The target is a DUF7793 domain-containing protein from Gelidibacter, or possibly one domain of it.

Target sequence: MLAENDYATYEIIDGIVHVIYKNIDLDISRSVRIVKDRLQLQAGRFMPVLCDIRAIQGINKAARAYLSLEGSAFVNAVAFVIDSPVSEMLSDIYVTTNAPTIPTKSFLNHKEAIKFLNRFR

Starting minibinder: QEEEEEEEEEEEIEEFVKALKLLLRFIEEDFEDDDDDDDGDDILEQFAQILRRFIRRLLRRLERRAQ

Computed backbone of the complex, before any changes:
Amino acid sequence: MLAENDYATYEIIDGIVHVIYKNIDLDISRSVRIVKDRLQLQAGRFMPVLCDIRAIQGINKAARAYLSLEGSAFVNAVAFVIDSPVSEMLSDIYVTTNAPTIPTKSFLNHKEAIKFLNRFR
Amino acid sequence: QEEEEEEEEEEEIEEFVKALKLLLRFIEEDFEDDDDDDDGDDILEQFAQILRRFIRRLLRRLERRAQ
Repeated sequence: MLAENDYATYEIIDGIVHVIYKNIDLDISRSVRIVKDRLQLQAGRFMPVLCDIRAIQGINKAARAYLSLEGSAFVNAVAFVIDSPVSEMLSDIYVTTNAPTIPTKSFLNHKEAIKFLNRFR
Repeated sequence: QEEEEEEEEEEEIEEFVKALKLLLRFIEEDFEDDDDDDDGDDILEQFAQILRRFIRRLLRRLERRAQ
């Protein structure tokens, strides 16, 4: 299953939601749209989510708060895919400032992220 | 060839600079949003954790380049 909006592309592969973020800054309005389209694709199913944040430019405080609470609806685990000091810093800021209650971890490639998420399918 | 290497090094430096700018935005965002009565210890600890991880990454990269 595939979906896309101005901010991300979405695909469900083997029970994992893959969200590939585009080259944007995240604020709360964009984050709300990103979550809304993810939820529509999930169709009421709890699923682990792979978040490829390699292209993201920034995530402000309101977006981080939203994504960690309401934005985590129907998510049982998160894996971030990072490749740079920027994407690593973004994931560190998110985890440190919002202390996610669901299993959350960062990886340097999709393969390791999927390995982590497999046990939550 | 030498210009290509300098461009690659400049791009690498830019990525570290961008990451530092993000950390600065985090600091400015959280300190500006705090009440005067707010307990700053949690914010300082968050900053210290993030900075410590960033410095470890930077040092590891510089050590690999020195080899």

Every structure and outcome described here comes from computational prediction, and none was measured.

## Variant 1

The binder received tyrosine in place of Arg25 in its first helix, and valine in place of Ile50 and asparagine in place of Phe54 in its second. It came out behind in the prediction against its parent, the best design so far and at this point the starting one. Neither had a reliable placement on the target, so contacts could not explain the difference.

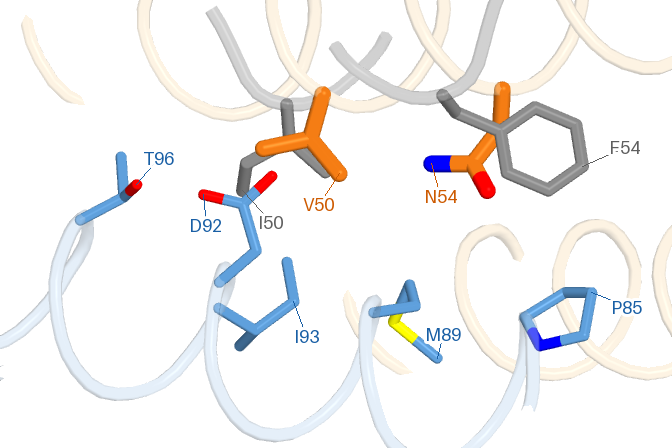
Binder mutations Ile50Val and Phe54Asn near target Met89, Asp92 and Ile93, with old side chains gray, new ones orange and target residues blue. In every panel, a dashed line is a polar contact in that particular model; only those that persist from model to model count as bonds in the text.

## Variant 2

With tyrosine in place of Leu22, glutamine in place of Phe26 and tyrosine in place of Arg57, the binder came out behind in the prediction. Its position on the target remained uncertain, leaving no contacts to interpret, and the parent was kept.

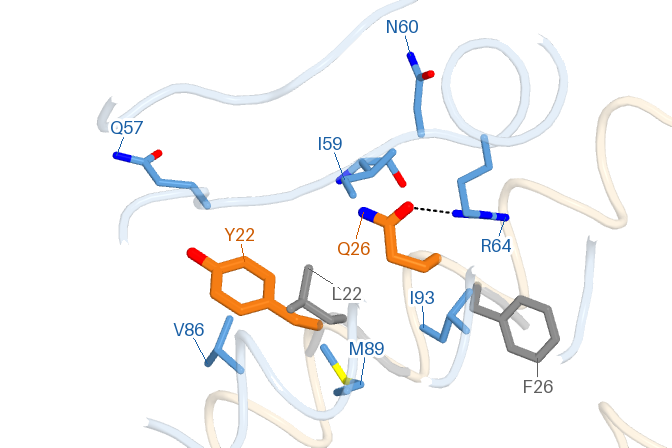
Binder mutations Leu22Tyr and Phe26Gln with target Arg64, Val86, Met89 and Ile93.

## Variant 3

Glutamine in place of Glu15, in the binder's first helix, improved the modelled interface. The binder now settled into a definite position, with Gln15 against the target's Pro85. Glutamine is about the size of glutamate but uncharged, and probably sat more comfortably beside the nonpolar proline ring. This variant became the parent.

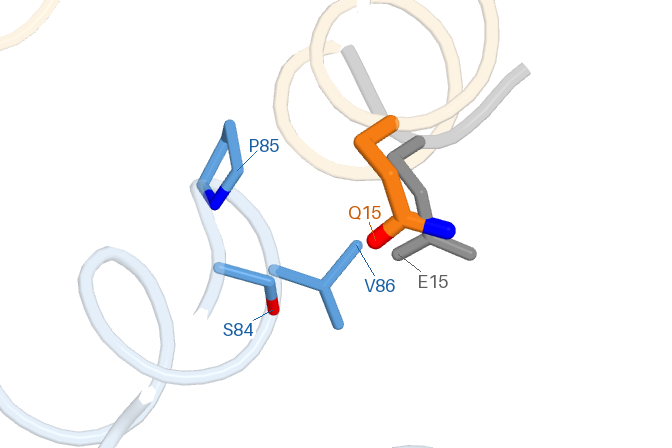
Binder mutation Glu15Gln with target Ser84, Pro85 and Val86.

## Variant 4

With asparagine in place of Phe54 as the only mutation, the modelled interface deteriorated sharply. The phenylalanine had rested on the target's Met89, and without it the binder had no dependable placement. Aromatic rings pair well with methionine, and a small polar amide was presumably a poor substitute. Phe54 stayed.

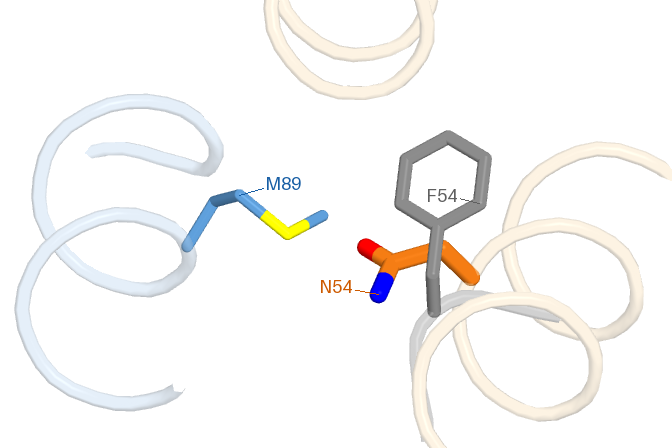
Binder mutation Phe54Asn with target Met89.

## Variant 5

This binder had serine in place of Phe26 in the first helix, threonine in place of Asp39 in the loop and lysine in place of Gln46 in the second helix. It came out far ahead in the prediction and became the parent.

Phe26 had lain against the target's Ile93 and Thr97, while the smaller serine reached only Ile93. Lys46 still touched target Thr96, but lacked the glutamine's hydrogen bond to that residue's backbone and its contact with Thr97. Position 39 had no lasting contact in either design. The binder's Phe47 now met Thr97, although its Arg25 and Glu29 lost salt bridges to target Asp25 and Arg64, and its Arg53 stopped packing against target Asp92. Removing a bulky ring may have let the helices seat better, but the contacts did not clearly explain the gain, and no mutation was tested alone.

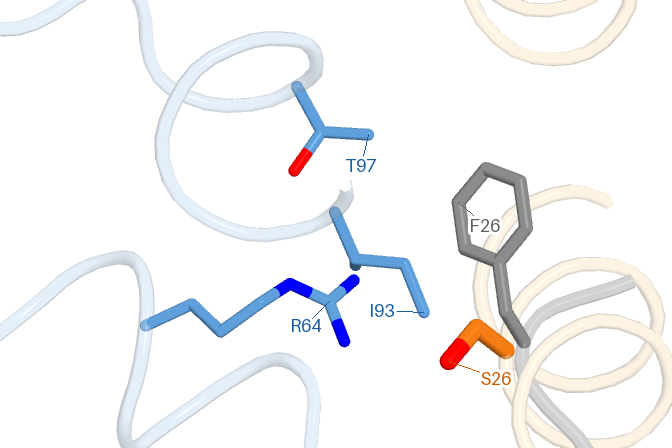
Binder mutation Phe26Ser with target Arg64, Ile93 and Thr97.

## Variant 6

Isoleucine in place of Glu9, glutamine in place of Asp33 and proline in place of Asp34 left the modelled interface about level. At the end of the binder's first helix, Asp33's salt bridge to target Lys61 gave way to a hydrogen bond involving the backbone. Pro34 grazed that lysine, and position 9 stayed out of contact. The binder's Asp35 took up a salt bridge with Lys61, which may have offset the lost one. The parent was retained.

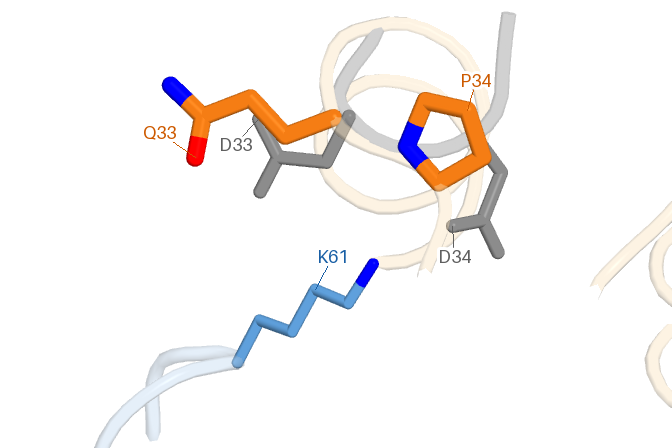
Binder mutations Asp33Gln and Asp34Pro with target Lys61.

## Variant 7

The binder took lysine in place of Arg25, arginine in place of Asp30 and glutamine in place of Phe47. It fell far behind in the prediction and was dropped. No trustworthy placement remained. In the parent, Arg25 had no steady partner, but Asp30 lay against target Lys61 and formed a salt bridge with target Arg64, while Phe47 covered target Thr97. A positive charge facing two basic residues could have been responsible, as could the loss of the ring's nonpolar surface.

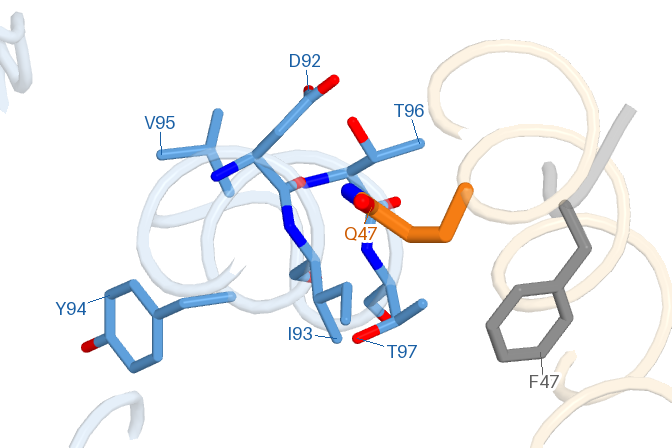
Binder mutation Phe47Gln, with the variant laid onto the earlier design's pose, near target Ile93, Thr96 and Thr97.

## Variant 8

Isoleucine in place of Leu22 made little difference to the prediction. The leucine had touched target Leu90, and its isomer reached both Leu90 and Met89, while the binder's Leu23 lost contact with target Ile93. This hydrophobic patch seemed to accept either shape. The parent kept its leucine.

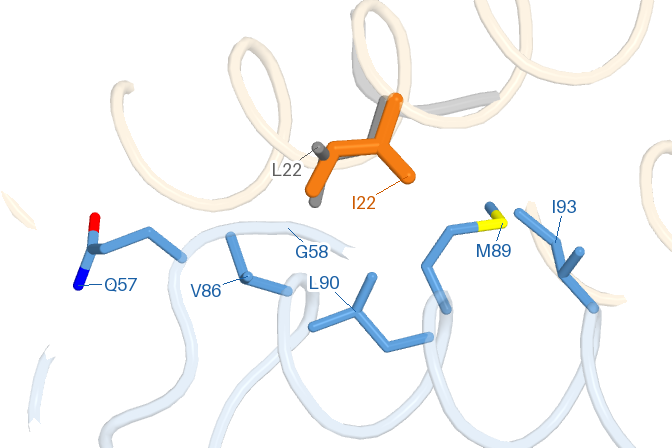
Binder mutation Leu22Ile with target Val86, Met89, Leu90 and Ile93.

## Variant 9

With serine in place of Asp37, the modelled interface was essentially unchanged. Neither side chain at this binder loop position engaged the target consistently, which probably explains the indifference. The binder's Arg53 gained packing against target Asp92 without evident benefit, and the mutation was not kept.

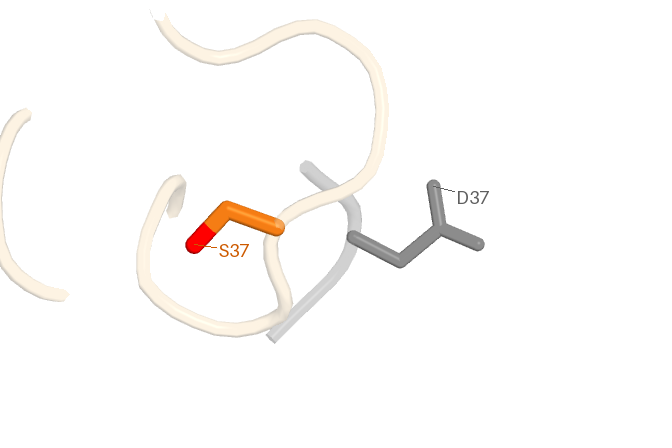
Binder mutation Asp37Ser, with no target residue close enough to be drawn.

## Variant 10

A binder with glutamine in place of Arg57 came out about even in the prediction. The arginine, on the second helix, had lain against target Glu88 and formed salt bridges with it and Asp92. Glutamine made a hydrogen bond to Glu88, and the binder's Ile43 gained contact with target Thr97. A neutral hydrogen-bonding group apparently sufficed beside these acids, but the parent remained.

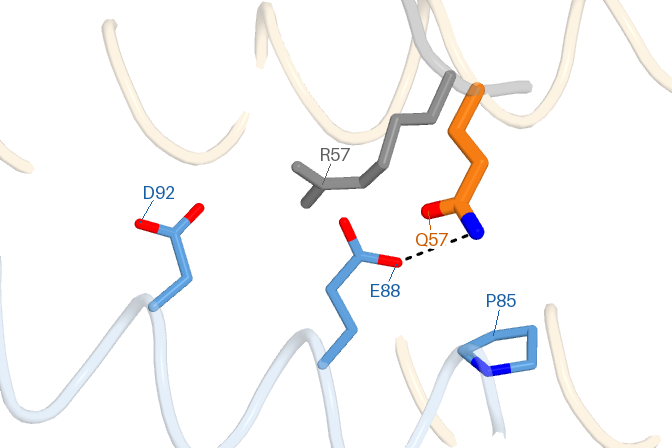
Binder mutation Arg57Gln with target Pro85, Glu88 and Asp92.

## Variant 11

The modelled interface deteriorated with phenylalanine in place of Leu22, alanine in place of Glu29 and glutamate in place of Gln49. The new ring spread beyond target Leu90 to Gly58, Met89 and Ile93. Alanine, however, lost Glu29's packing against target Asn60 and Lys61 and its hydrogen bond to the Lys61 backbone. Position 49 only brushed target Thr96, before and after.

The binder's Ile43 and Lys46 gained contact with target Thr97, while its Lys18 and Ser26 parted from target Val86 and Ile93. Losing the glutamate's grip was a plausible cause, though the larger ring may also have disturbed the fit. The variant was discarded.

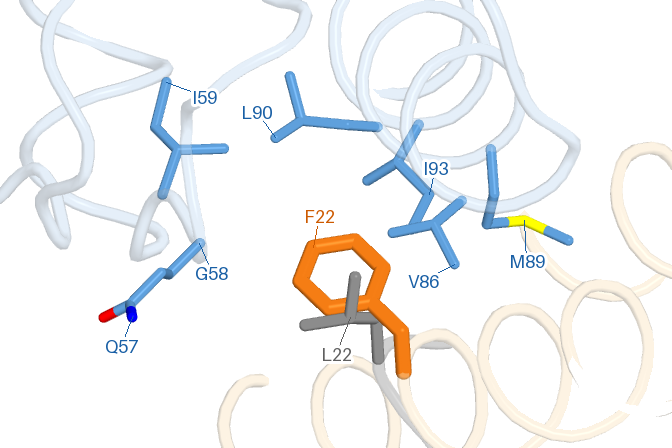
Binder mutation Leu22Phe with target Gly58, Met89, Leu90 and Ile93.

## Variant 12

Aspartate in place of Glu29, glutamate in place of Asp34 and histidine in place of Arg53 put the binder behind in the prediction. Asp29 kept the charge but, one carbon shorter, scarcely reached target Asn60 and lost the hold on Lys61. His53 only skimmed target Asp92, where arginine had made a salt bridge along with a hydrogen bond to target Thr96. Position 34 had no steady contact either way. Lost reach at 29, 53 or both probably mattered, and the parent stood.

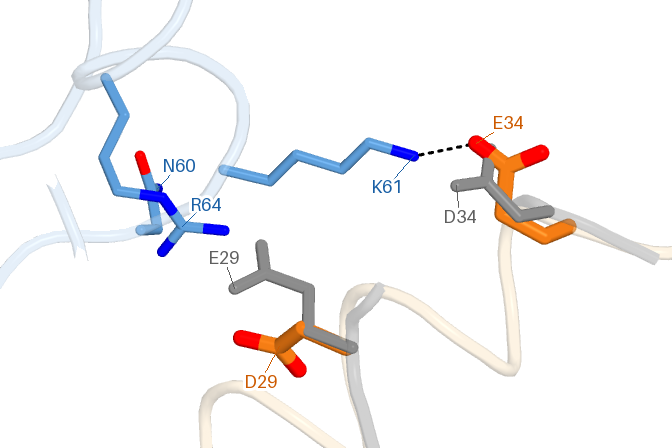
Binder mutations Glu29Asp and Asp34Glu with target Asn60, Lys61 and Arg64.

## Variant 13

Next came methionine in place of Gln1, arginine in place of Lys21 and valine in place of Ile50. The modelled interface held roughly steady. Binder positions 1 and 21 had no persistent contacts, and valine met the same target residues as isoleucine: Met89, Asp92, Ile93 and Thr96. The smaller branched side chain seemed adequate, perhaps helped by new packing of binder Ile43 and Arg53 against target Thr97 and Asp92. Nothing was carried forward.

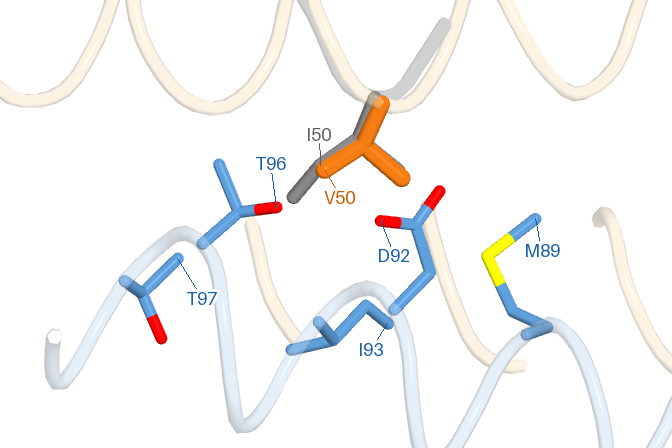
Binder mutation Ile50Val with target Met89, Asp92, Ile93 and Thr96.

## Variant 14

With leucine in place of Phe31, glutamine in place of Asp33 and tyrosine in place of Asp34, the modelled interface improved, and this variant became the parent. As in variant 6, Gln33 exchanged the salt bridge to target Lys61 for a hydrogen bond involving the backbone. Tyr34 lightly touched that lysine, and position 31 had no steady contact before or after. The binder's Leu22 gained target Met89, while its Leu23 and Ser26 lost target Ile93. These small changes did not account for the gain or single out one mutation.

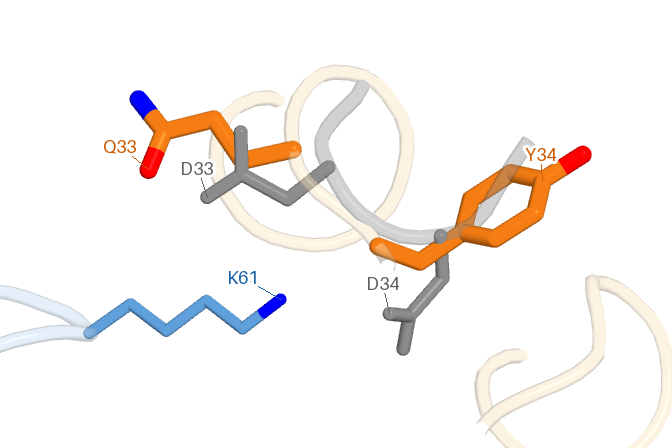
Binder mutations Asp33Gln and Asp34Tyr with target Lys61.

## Variant 15

Asparagine in place of Phe54, tried on the new parent, came out far behind in the prediction. This time the binder held a position, with Asn54 touching target Met89 and hydrogen bonding to target Asp92. Yet binder Leu22 and Ile50 both lost Met89, and Gln33 lost its bond to target Lys61. New contacts from binder Lys18 to target Gln57, and from binder Leu23 and Ser26 to target Ile93, did not compensate. The ring probably held together the hydrophobic cluster around Met89, and it was retained.

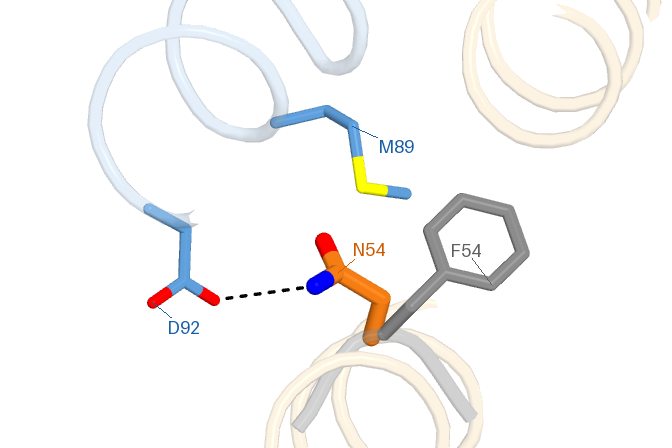
Binder mutation Phe54Asn with target Met89 and Asp92.

## Variant 16

Proline in place of Tyr34 left the prediction much as it was. Both residues at this binder loop position only grazed target Lys61, and the binder's Asp35 again formed a salt bridge with it. The tyrosine therefore seemed dispensable to the gain in variant 14, though it stayed in the parent.

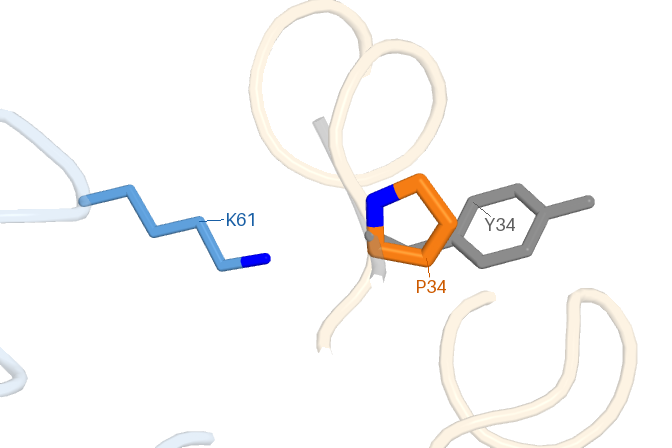
Binder mutation Tyr34Pro with target Lys61.

## Variant 17

A binder carrying isoleucine in place of Leu22, valine in place of Ile50 and threonine in place of Ile55 finished about level in the prediction. Ile22 kept target Leu90 and traded Met89 for Val86. Val50 preserved its predecessor's contacts, and position 55 stayed clear of the target. Binder Lys18 gained a hydrogen bond to target Gln57, and binder Gln33 packed against target Lys61 instead of hydrogen bonding. Similar aliphatic side chains again appeared interchangeable, and the parent was unchanged.

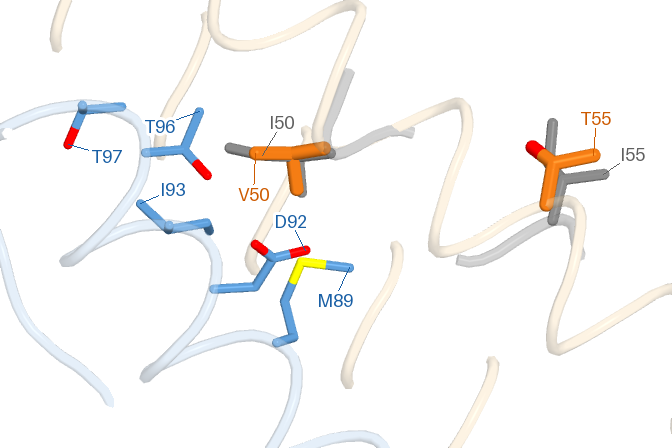
Binder mutations Ile50Val and Ile55Thr with target Met89, Asp92, Ile93 and Thr96.

## Variant 18

Arginine in place of Gln33, phenylalanine in place of Tyr34 and histidine in place of Arg57 made the modelled interface deteriorate markedly. The binder shifted, and none of the new residues held a steady contact. Positions 33 and 34 lost target Lys61, position 57 lost its packing and salt bridge with target Glu88, and binder Leu22 left target Met89. Arg33 may have been repelled by the lysine, and histidine may have replaced the Glu88 interaction less well than flexible glutamine had. The mutations were not separated, and none was kept.

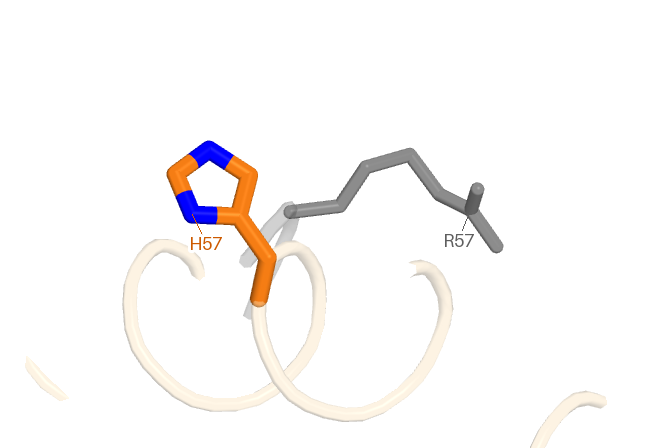
Binder mutation Arg57His, with the old binder laid onto the new pose and no target residue close enough to be drawn.

## The final design

Variant 14 was the best overall, coming out far ahead of the start in the prediction, with a confidently modelled interface. It carried Gln15, Ser26, Leu31, Gln33, Tyr34, Thr39 and Lys46.

Final sequence: QEEEEEEEEEEEIEQFVKALKLLLRSIEEDLEQYDDDDTGDDILEKFAQILRRFIRRLLRRLERRAQ

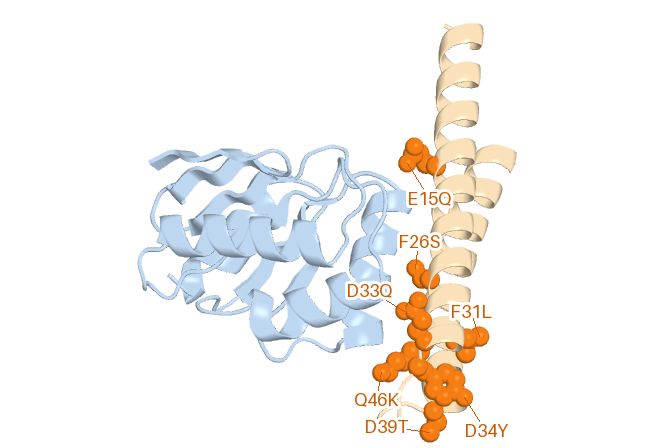
The final complex, with the target pale blue, the binder pale orange and side chains that differ from the start as orange spheres.

## What the target wants

The predictions favored nonpolar cover for the target's Pro85, Val86, Met89, Leu90 and Ile93, supplied by binder Phe16, Ala19, Leu22, Leu23, Ile50 and Phe54. The clearest single preferences were phenylalanine over asparagine at binder position 54 and neutral glutamine over glutamate at 15. Leucine or isoleucine served at 22, and isoleucine or valine at 50. Nearby, binder Lys46 and Phe47 met target Thr96 and Thr97, and the largest gain included a small residue at binder position 26.

Around this patch, the predictions favored polar side chains with enough reach: binder Glu29 and Asp30 toward target Asn60, Lys61 and Arg64, binder Arg53 toward target Asp92, and arginine or glutamine at binder position 57 toward target Glu88. Binder Arg25 paired with target Asp25 in the final model, though not in every parent.

The predictions argued most directly against a small polar residue at binder position 54. Less certainly, because these mutations came in groups, they disfavored arginine at 30 or 33, shorter side chains at 29, aromatic rings at 22, glutamine at 47 and histidine at 53 or 57.